# Nanobody mutations against ferrous iron transport protein A

The target is ferrous iron transport protein A from Clostridia.

Target sequence: MVTNTVFSKYNDTVYIRAKERTALEHKKSLAFLPVGEKARVLSVENEGNMKRRLQDLGVIRDTEIGCVLDSISGDIKVYMIRGAYIAIRKSDAEQILLK

Starting binder sequence, numbered sequentially: QVQLVETGGGLVQAGGSLRLSCVASGGNFIIFAMGWFRQAPGKERDFVAGIAWSNGKTYYQDSVKGRFTISRDNAKNTVYLQMNSLKPEDTAVYYCKAMVTGLDDYLRVPIVWGRGTLVTVSS

Predicted starting complex, target first:
């Protein structure tokens, strides 16, 4: 049984946009990765204890991260990182840059 | 600590209907998704239906599509499963599952399960 999954799958139709990032003058960050899309980490700009905690979870350059679920408020999203579901606040996700 | 409580199980004849409810409660928390799983005697717990909390998108096991409907009430932190055209094969303990986190939680989403409610469908 997959105890970490509420759903057997999440939206697979959003992958169409995953290859073509909108680069309209913005640095690409995890905070703006749409639900159902994946990306690889470019760099982790978080500092101090937060950077250390992210690195312990394997959030480092080239790690693939998928965006899985949003909250109603939009302040926190759930990501899939190395087989685990991780909730990350928008302010922290903005400092995780994507390729 | 978030707790999930299921209600609405019972005995019903084949072809009948039941509506299950699951209420999440306990402190301050954020719901990302809720869903239903079921476990028949001697079987593994299997996915039935799920709903993403922010946008209401729903997901169903193929065997229940068209017969079961999942829905939610954001204000009550409640998910529902309307089960129609029930078959003996639907007999199982139905479990509510939620992906939730506390307002101060960080970097891992806890998975919470309910205690289950028994649904028995007789022929």
């Amino acid at each position: 049984m997959v105890t970490n999954t509420v759903f057997s799958k999440y939206n697979d139709t959003v992958y169409i946009r995953a290859k073509e990032r909108t680069a309209l003058e913005h640095k690409k960050s995890l905070a703006f990765l749409p639900v159902g899309e994946k990306a690889r980490v470019l760099s982790v700009e978080n500092e101090g204890n937060m950077k250390r905690r992210l690195q312990d979870l394997g959030v480092i350059r080239d790690t693939e991260i998928g965006c899985v679920l949003d909250s109603i408020s939009g302040d926190i999203k759930v990501y899939m990182i190395r087989g685990a579901y991780i909730a990350i606040r928008k302010s922290d996700a903005e400092q995780i840059l994507l390729k | 600590q978030v707790q999930l409580v299921e209600t609405g199980g019972g005995l019903v004849q084949a072809g009948g209907s039941l509506r299950l409810s699951c209420v999440a409660s306990g402190g301050n928390f954020i719901i990302f998704a809720m869903g239903w799983f079921r476990q028949a005697p001697g079987k593994e717990r299997d996915f039935v239906a799920g709903i993403a909390w922010s946008n209401g998108k729903t997901y169903y096991q193929d065997s229940v599509k068209g017969r079961f409907t999942i829905s939610r009430d954001n204000a009550k932190n409640t998910v529902y499963l309307q089960m129609n055209s029930l078959k003996p094969e639907d007999t199982a303990v139905y479990y509510c599952k939620a992906m939730v986190t506390g307002l101060d939680d960080y970097l891992r989403v806890p998975i919470v399960w309910g205690r289950g409610t028994l649904v028995t469908v007789s022929s």

All structures and effects on binding here are computed predictions, not measurements.

## Trial 1: threonine in place of Phe32, histidine in place of Ser54, asparagine in place of Met99

These binder mutations greatly decrease predicted affinity. Originally, Phe32 lies against target Leu69, Ile76 and Val78, Ser54 against target Asp70, and Met99 against target Tyr85. The variant cannot be placed reliably, possibly because two hydrophobic side chains turn polar. The starting design remains the reference, the best so far.

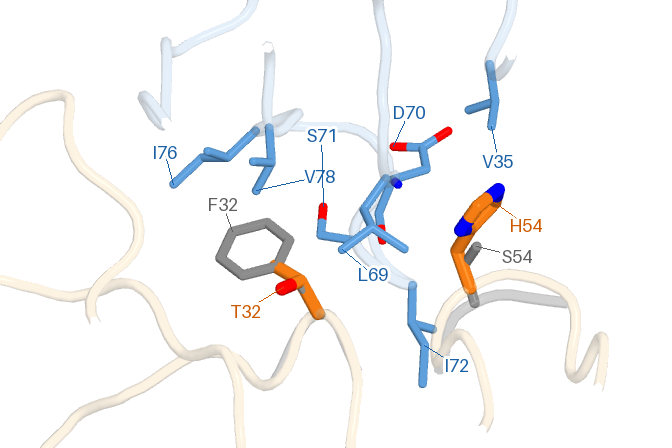
Threonine and histidine (new, orange) in place of Phe32 and Ser54 (old, gray), overlaid on the reference pose near target Leu69 and Asp70 (blue). In every panel, a dashed line is a polar contact in that particular model; only those that persist from model to model count as bonds in the text.

## Trial 2: valine in place of Ala33, methionine in place of Leu107, proline in place of Val109

For this variant, predicted binding improves, and it becomes the reference. Val33 keeps alanine's contact with target Leu69. Met107 reaches target Met50 and retains the backbone hydrogen bond to target Ala87. Pro109, lacking an amide hydrogen, loses the backbone bond to target Tyr85 but may stiffen CDR3.

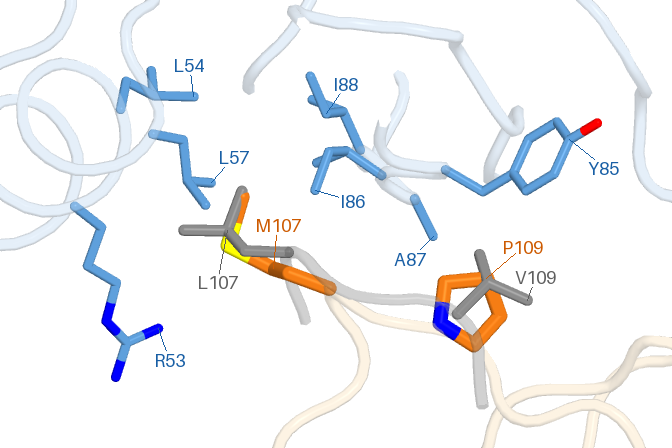
Methionine and proline in place of Leu107 and Val109, near target Tyr85 and Ala87.

## Trial 3: lysine in place of Arg108, glycine in place of Pro109

The predicted verdict is sharply reduced binding, so the reference stays. Both original residues touch target Ile86, and the variant has no dependable pose. Glycine may leave the loop too flexible.

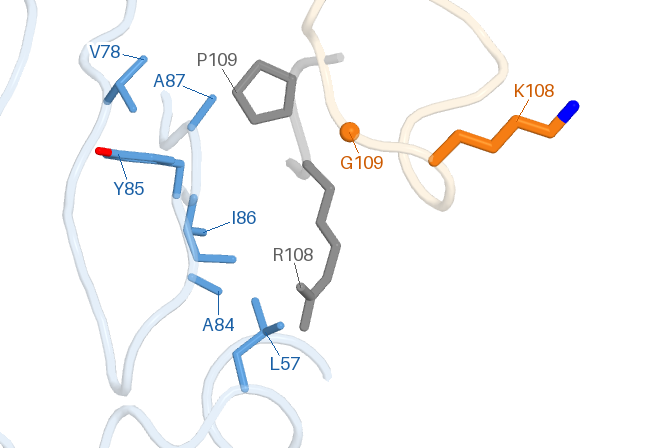
Lysine and glycine in place of Arg108 and Pro109, overlaid near target Ile86.

## Trial 4: arginine in place of Ala52, aspartate in place of Pro110

The pair increases predicted affinity and is carried forward. Where alanine made no lasting contact, Arg52 in CDR2 touches target Val35 and forms a salt bridge with target Asp70, which also gains a hydrogen bond from binder Ser54. Position 110 stays off the interface, so charge pairing is the likelier cause, though it is not isolated.

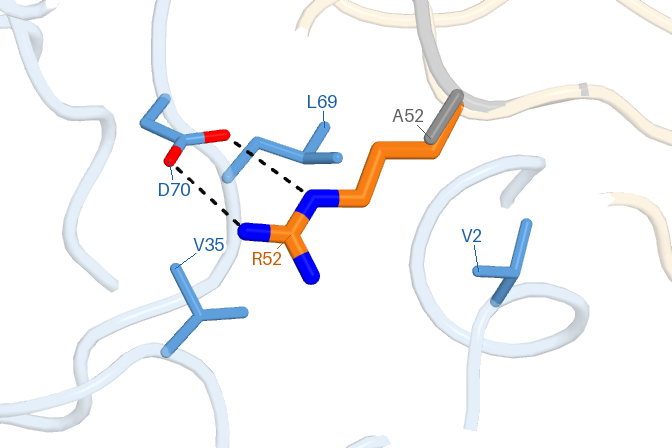
Arginine in place of Ala52 near target Val35 and Asp70, with the old binder overlaid.

## Trial 5: alanine in place of Arg52, leucine in place of Met107, valine in place of Pro109

With these reversions, binding is expected to deteriorate greatly, and the reference holds. Leu107 and Val109 still contact the strand around target Ile86, but the binder shifts, and target Asp70 loses its salt bridge and hydrogen bond.

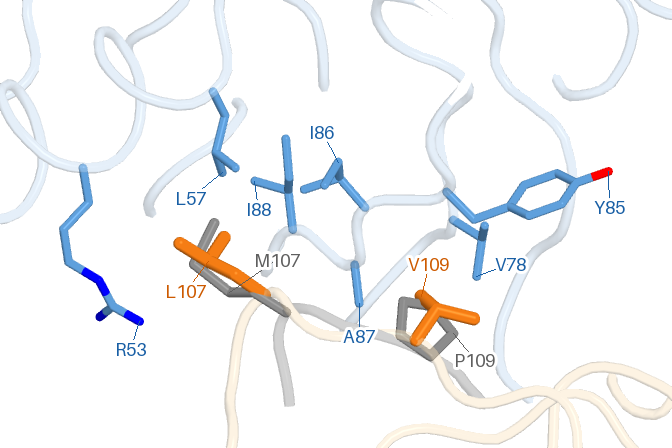
Leucine and valine in place of Met107 and Pro109, near target Ile86.

## Trial 6: threonine in place of Asn28, proline in place of Leu103, leucine in place of Ile111

The computed verdict is improved binding, making this the reference. None of the new loop residues steadily touches the target. Position 111 gives up target Tyr85, while binder Ile30 picks up target Ser71. These contacts do not explain the gain.

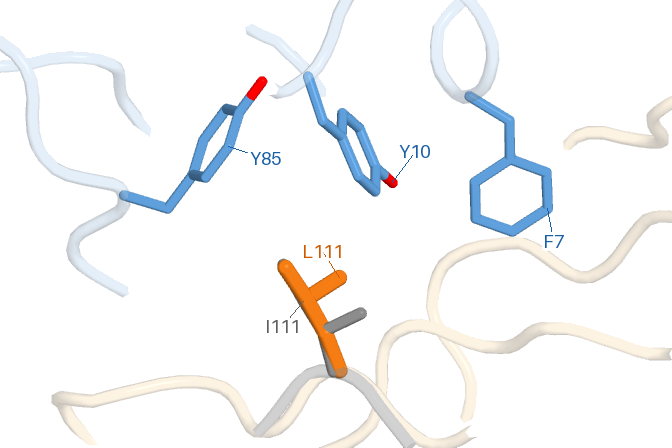
Leucine in place of Ile111, near target Phe7 and Tyr85.

## Trial 7: glutamine in place of Asp105, tryptophan in place of Arg108

These CDR3 mutations strongly decrease predicted affinity and are dropped. Trp108 adds contacts with target Leu57 and Ala84, and Gln105 hydrogen-bonds to target Asp92. Losing the salt bridge from Asp105 to target Arg53 may outweigh both.

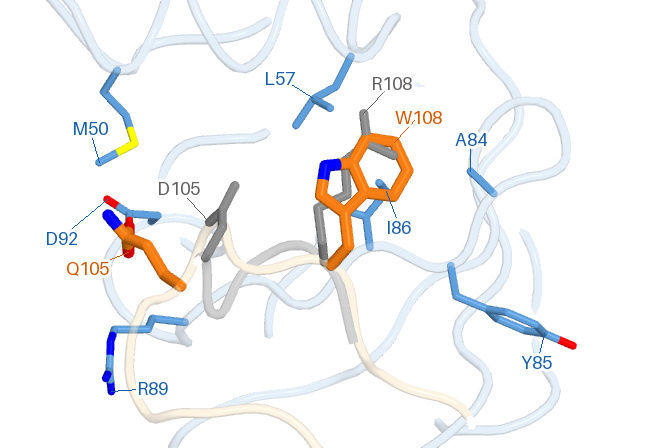
Glutamine and tryptophan in place of Asp105 and Arg108, near target Leu57 and Asp92.

## Trial 8: glutamate in place of Gly50, lysine in place of Ser54, phenylalanine in place of Met99

For this variant, modelled binding deteriorates markedly, leaving the reference unchanged. Glu50 and Phe99 both reach target Val6, but Lys54 lacks serine's hydrogen bond to target Asp70. The added contacts apparently do not compensate.

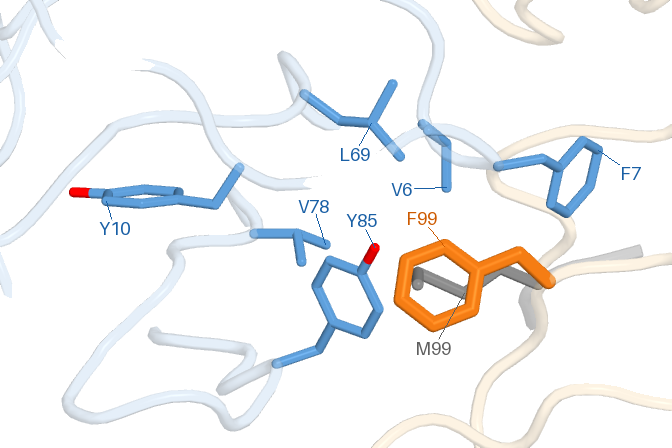
Phenylalanine in place of Met99, near target Val6 and Tyr85.

## Trial 9: threonine in place of Val33, serine in place of Ala98, proline in place of Met107

The verdict is much weaker predicted binding, and the reference stands. Thr33 keeps valine's contacts, while Ser98 loses a marginal one. Pro107 trades target Met50 and Arg53 for Leu57, and binder Asp105 loses its salt bridge, suggesting a distorted CDR3.

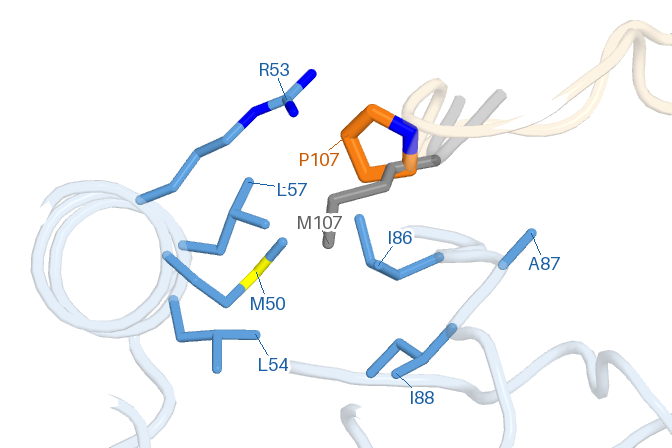
Proline in place of Met107, near target Met50 and Arg53.

## Trial 10: glutamine in place of Phe32, tryptophan in place of Ala98, valine in place of Tyr106

Together these lower predicted affinity steeply and are discarded. No reliable pose emerges. Two aromatic rings are removed, including that of Tyr106 against target Ile88 and Arg89, and tryptophan may not fit where Ala98 grazes target Phe7.

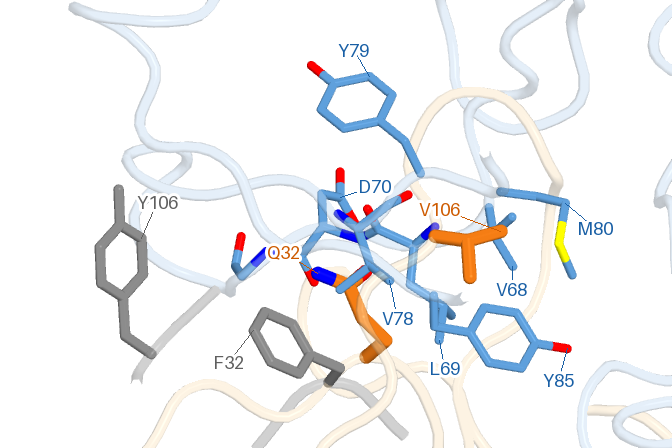
Glutamine and valine in place of Phe32 and Tyr106, overlaid with target Leu69 and Tyr85 shown.

## Trial 11: lysine in place of Phe32, isoleucine in place of Val33, alanine in place of Pro109

Binding is predicted to deteriorate severely, so the reference remains. The variant's placement is uncertain, but lysine would put a charge against hydrophobic target Leu69 and Val78, the surface that Val33 and Pro109 help cover.

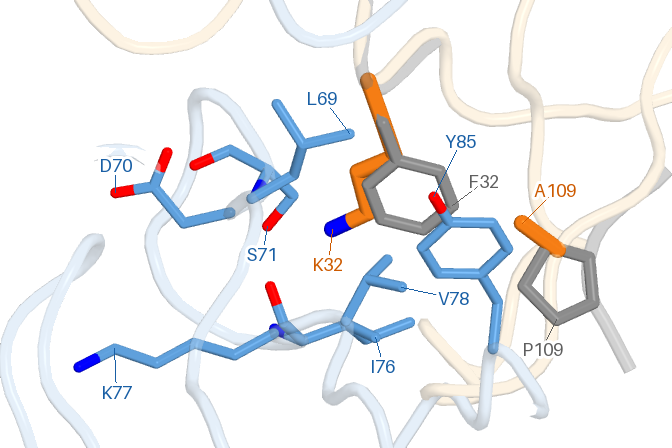
Lysine and alanine in place of Phe32 and Pro109, overlaid near target Val78.

## Trial 12: glutamate in place of Arg52, serine in place of Trp53, phenylalanine in place of Pro109

The modelled verdict is greatly reduced binding, and nothing is kept. Glu52 loses the salt bridge to target Asp70 and may repel it. In a shifted pose, Ser53 meets target Ile72, which tryptophan only grazed, while Phe109 retains just target Tyr85 among proline's partners.

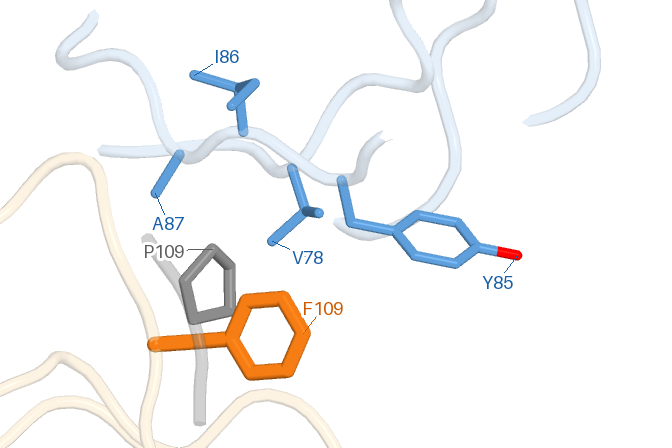
Phenylalanine in place of Pro109, near target Tyr85.

## Trial 13: threonine in place of Ser54, aspartate in place of Tyr106, phenylalanine in place of Leu111

These mutations decrease predicted affinity and are not retained. Thr54 preserves the hydrogen bond to target Asp70, and Phe111 reaches target Tyr85. However, the binder moves and Asp106 loses tyrosine's packing along target Ala87 to Arg89, a plausible cost.

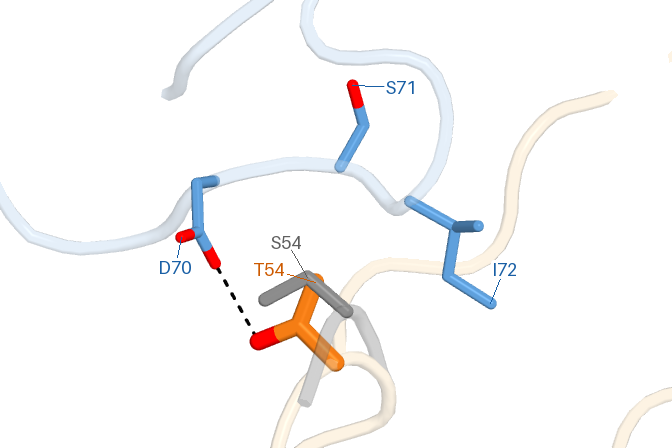
Threonine in place of Ser54, near target Asp70.

## Trial 14: lysine in place of Phe32, leucine in place of Arg52

For this pair, expected binding deteriorates sharply, and the reference stays. No pose is trustworthy. The mutations remove both the ring over target Leu69 and the arginine paired with target Asp70.

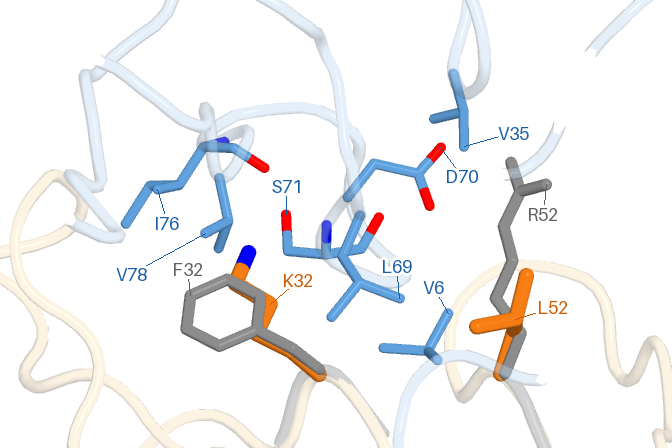
Lysine and leucine in place of Phe32 and Arg52, overlaid near target Leu69 and Asp70.

## Trial 15: lysine in place of Phe32, tyrosine in place of Ala98, isoleucine in place of Tyr106

The predicted verdict is far weaker binding, with the reference unchanged. The variant cannot be positioned with confidence. As in trial 10, lost aromatic packing or crowding at binder position 98 could be responsible.

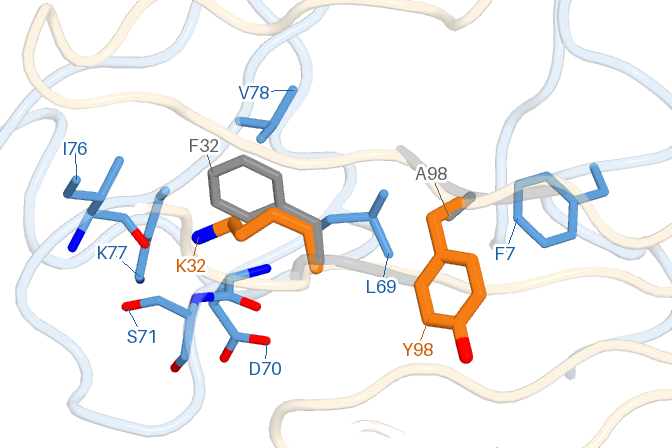
Lysine and tyrosine in place of Phe32 and Ala98, overlaid near target Phe7 and Leu69.

## Trial 16: leucine in place of Phe32, threonine in place of Gly35, serine in place of Arg52

This set greatly decreases computed affinity and is dropped. Leu32 only brushes target Leu69 and Val78, hinting that hydrophobicity alone is insufficient. Thr35, like glycine, makes no lasting contact. The pose shifts, and target Asp70 loses both polar links.

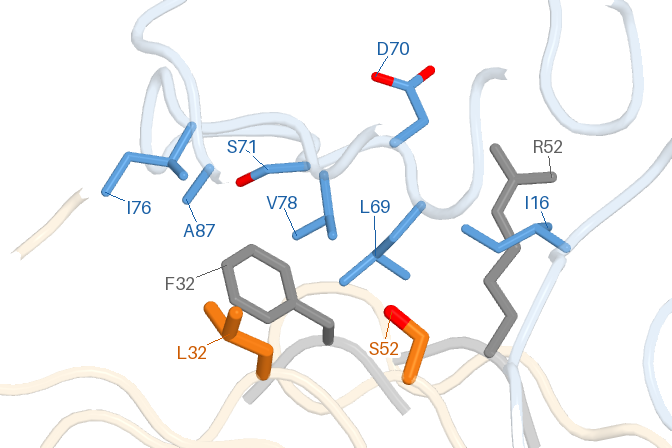
Leucine and serine in place of Phe32 and Arg52, near target Leu69 and Asp70.

## Trial 17: leucine in place of Met99, glycine in place of Asp105

For this variant, predicted binding deteriorates greatly, and the reference holds. Branched Leu99 keeps target Val78 but loses target Leu69 and Tyr85, while glycine removes the salt bridge to target Arg53. Either loss could matter.

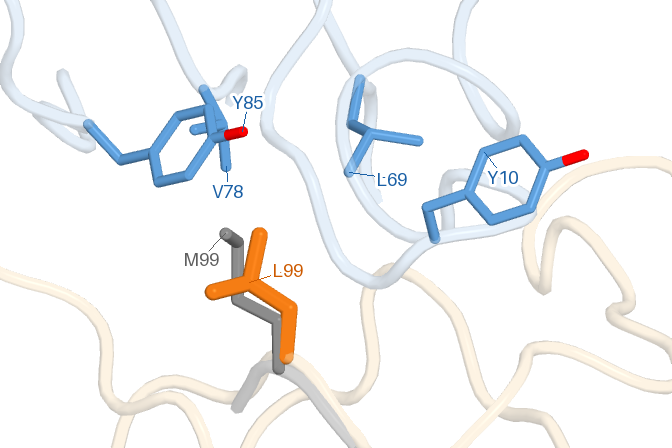
Leucine in place of Met99, near target Leu69, Val78 and Tyr85.

## The resulting design

The best design comes from trial 6 and combines the mutations of trials 2, 4 and 6. Its predicted binding is far better than the starting design's, with a confidently modelled interface.

Final sequence: QVQLVETGGGLVQAGGSLRLSCVASGGTFIIFVMGWFRQAPGKERDFVAGIRWSNGKTYYQDSVKGRFTISRDNAKNTVYLQMNSLKPEDTAVYYCKAMVTGPDDYMRPDLVWGRGTLVTVSS

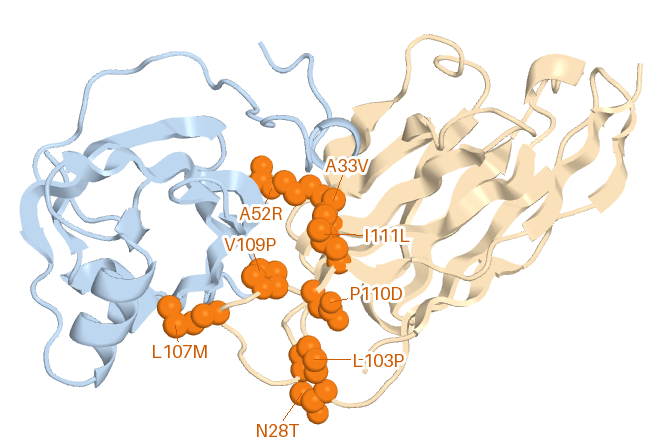
The final complex, with the target pale blue, the binder pale orange and mutated side chains as orange spheres.

## What the target wants

Mutations always come in groups here, so individual roles are inferred. The predictions favor hydrophobic cover over target Leu69, Val78 and Tyr85, supplied by the binder's aromatic Phe32, compact Val33, flexible Met99 and rigid Pro109. Binder Tyr106 and Met107 extend this packing, with a backbone hydrogen bond from Met107 to target Ala87.

They also favor complementary polar groups: positive Arg52 and hydroxyl-bearing Ser54 facing target Asp70, and negative Asp105 facing target Arg53.

The predictions argue against removing the rings at binder positions 32 and 106, placing very small or bulky residues at 109, or giving up either salt bridge, even for extra contacts elsewhere.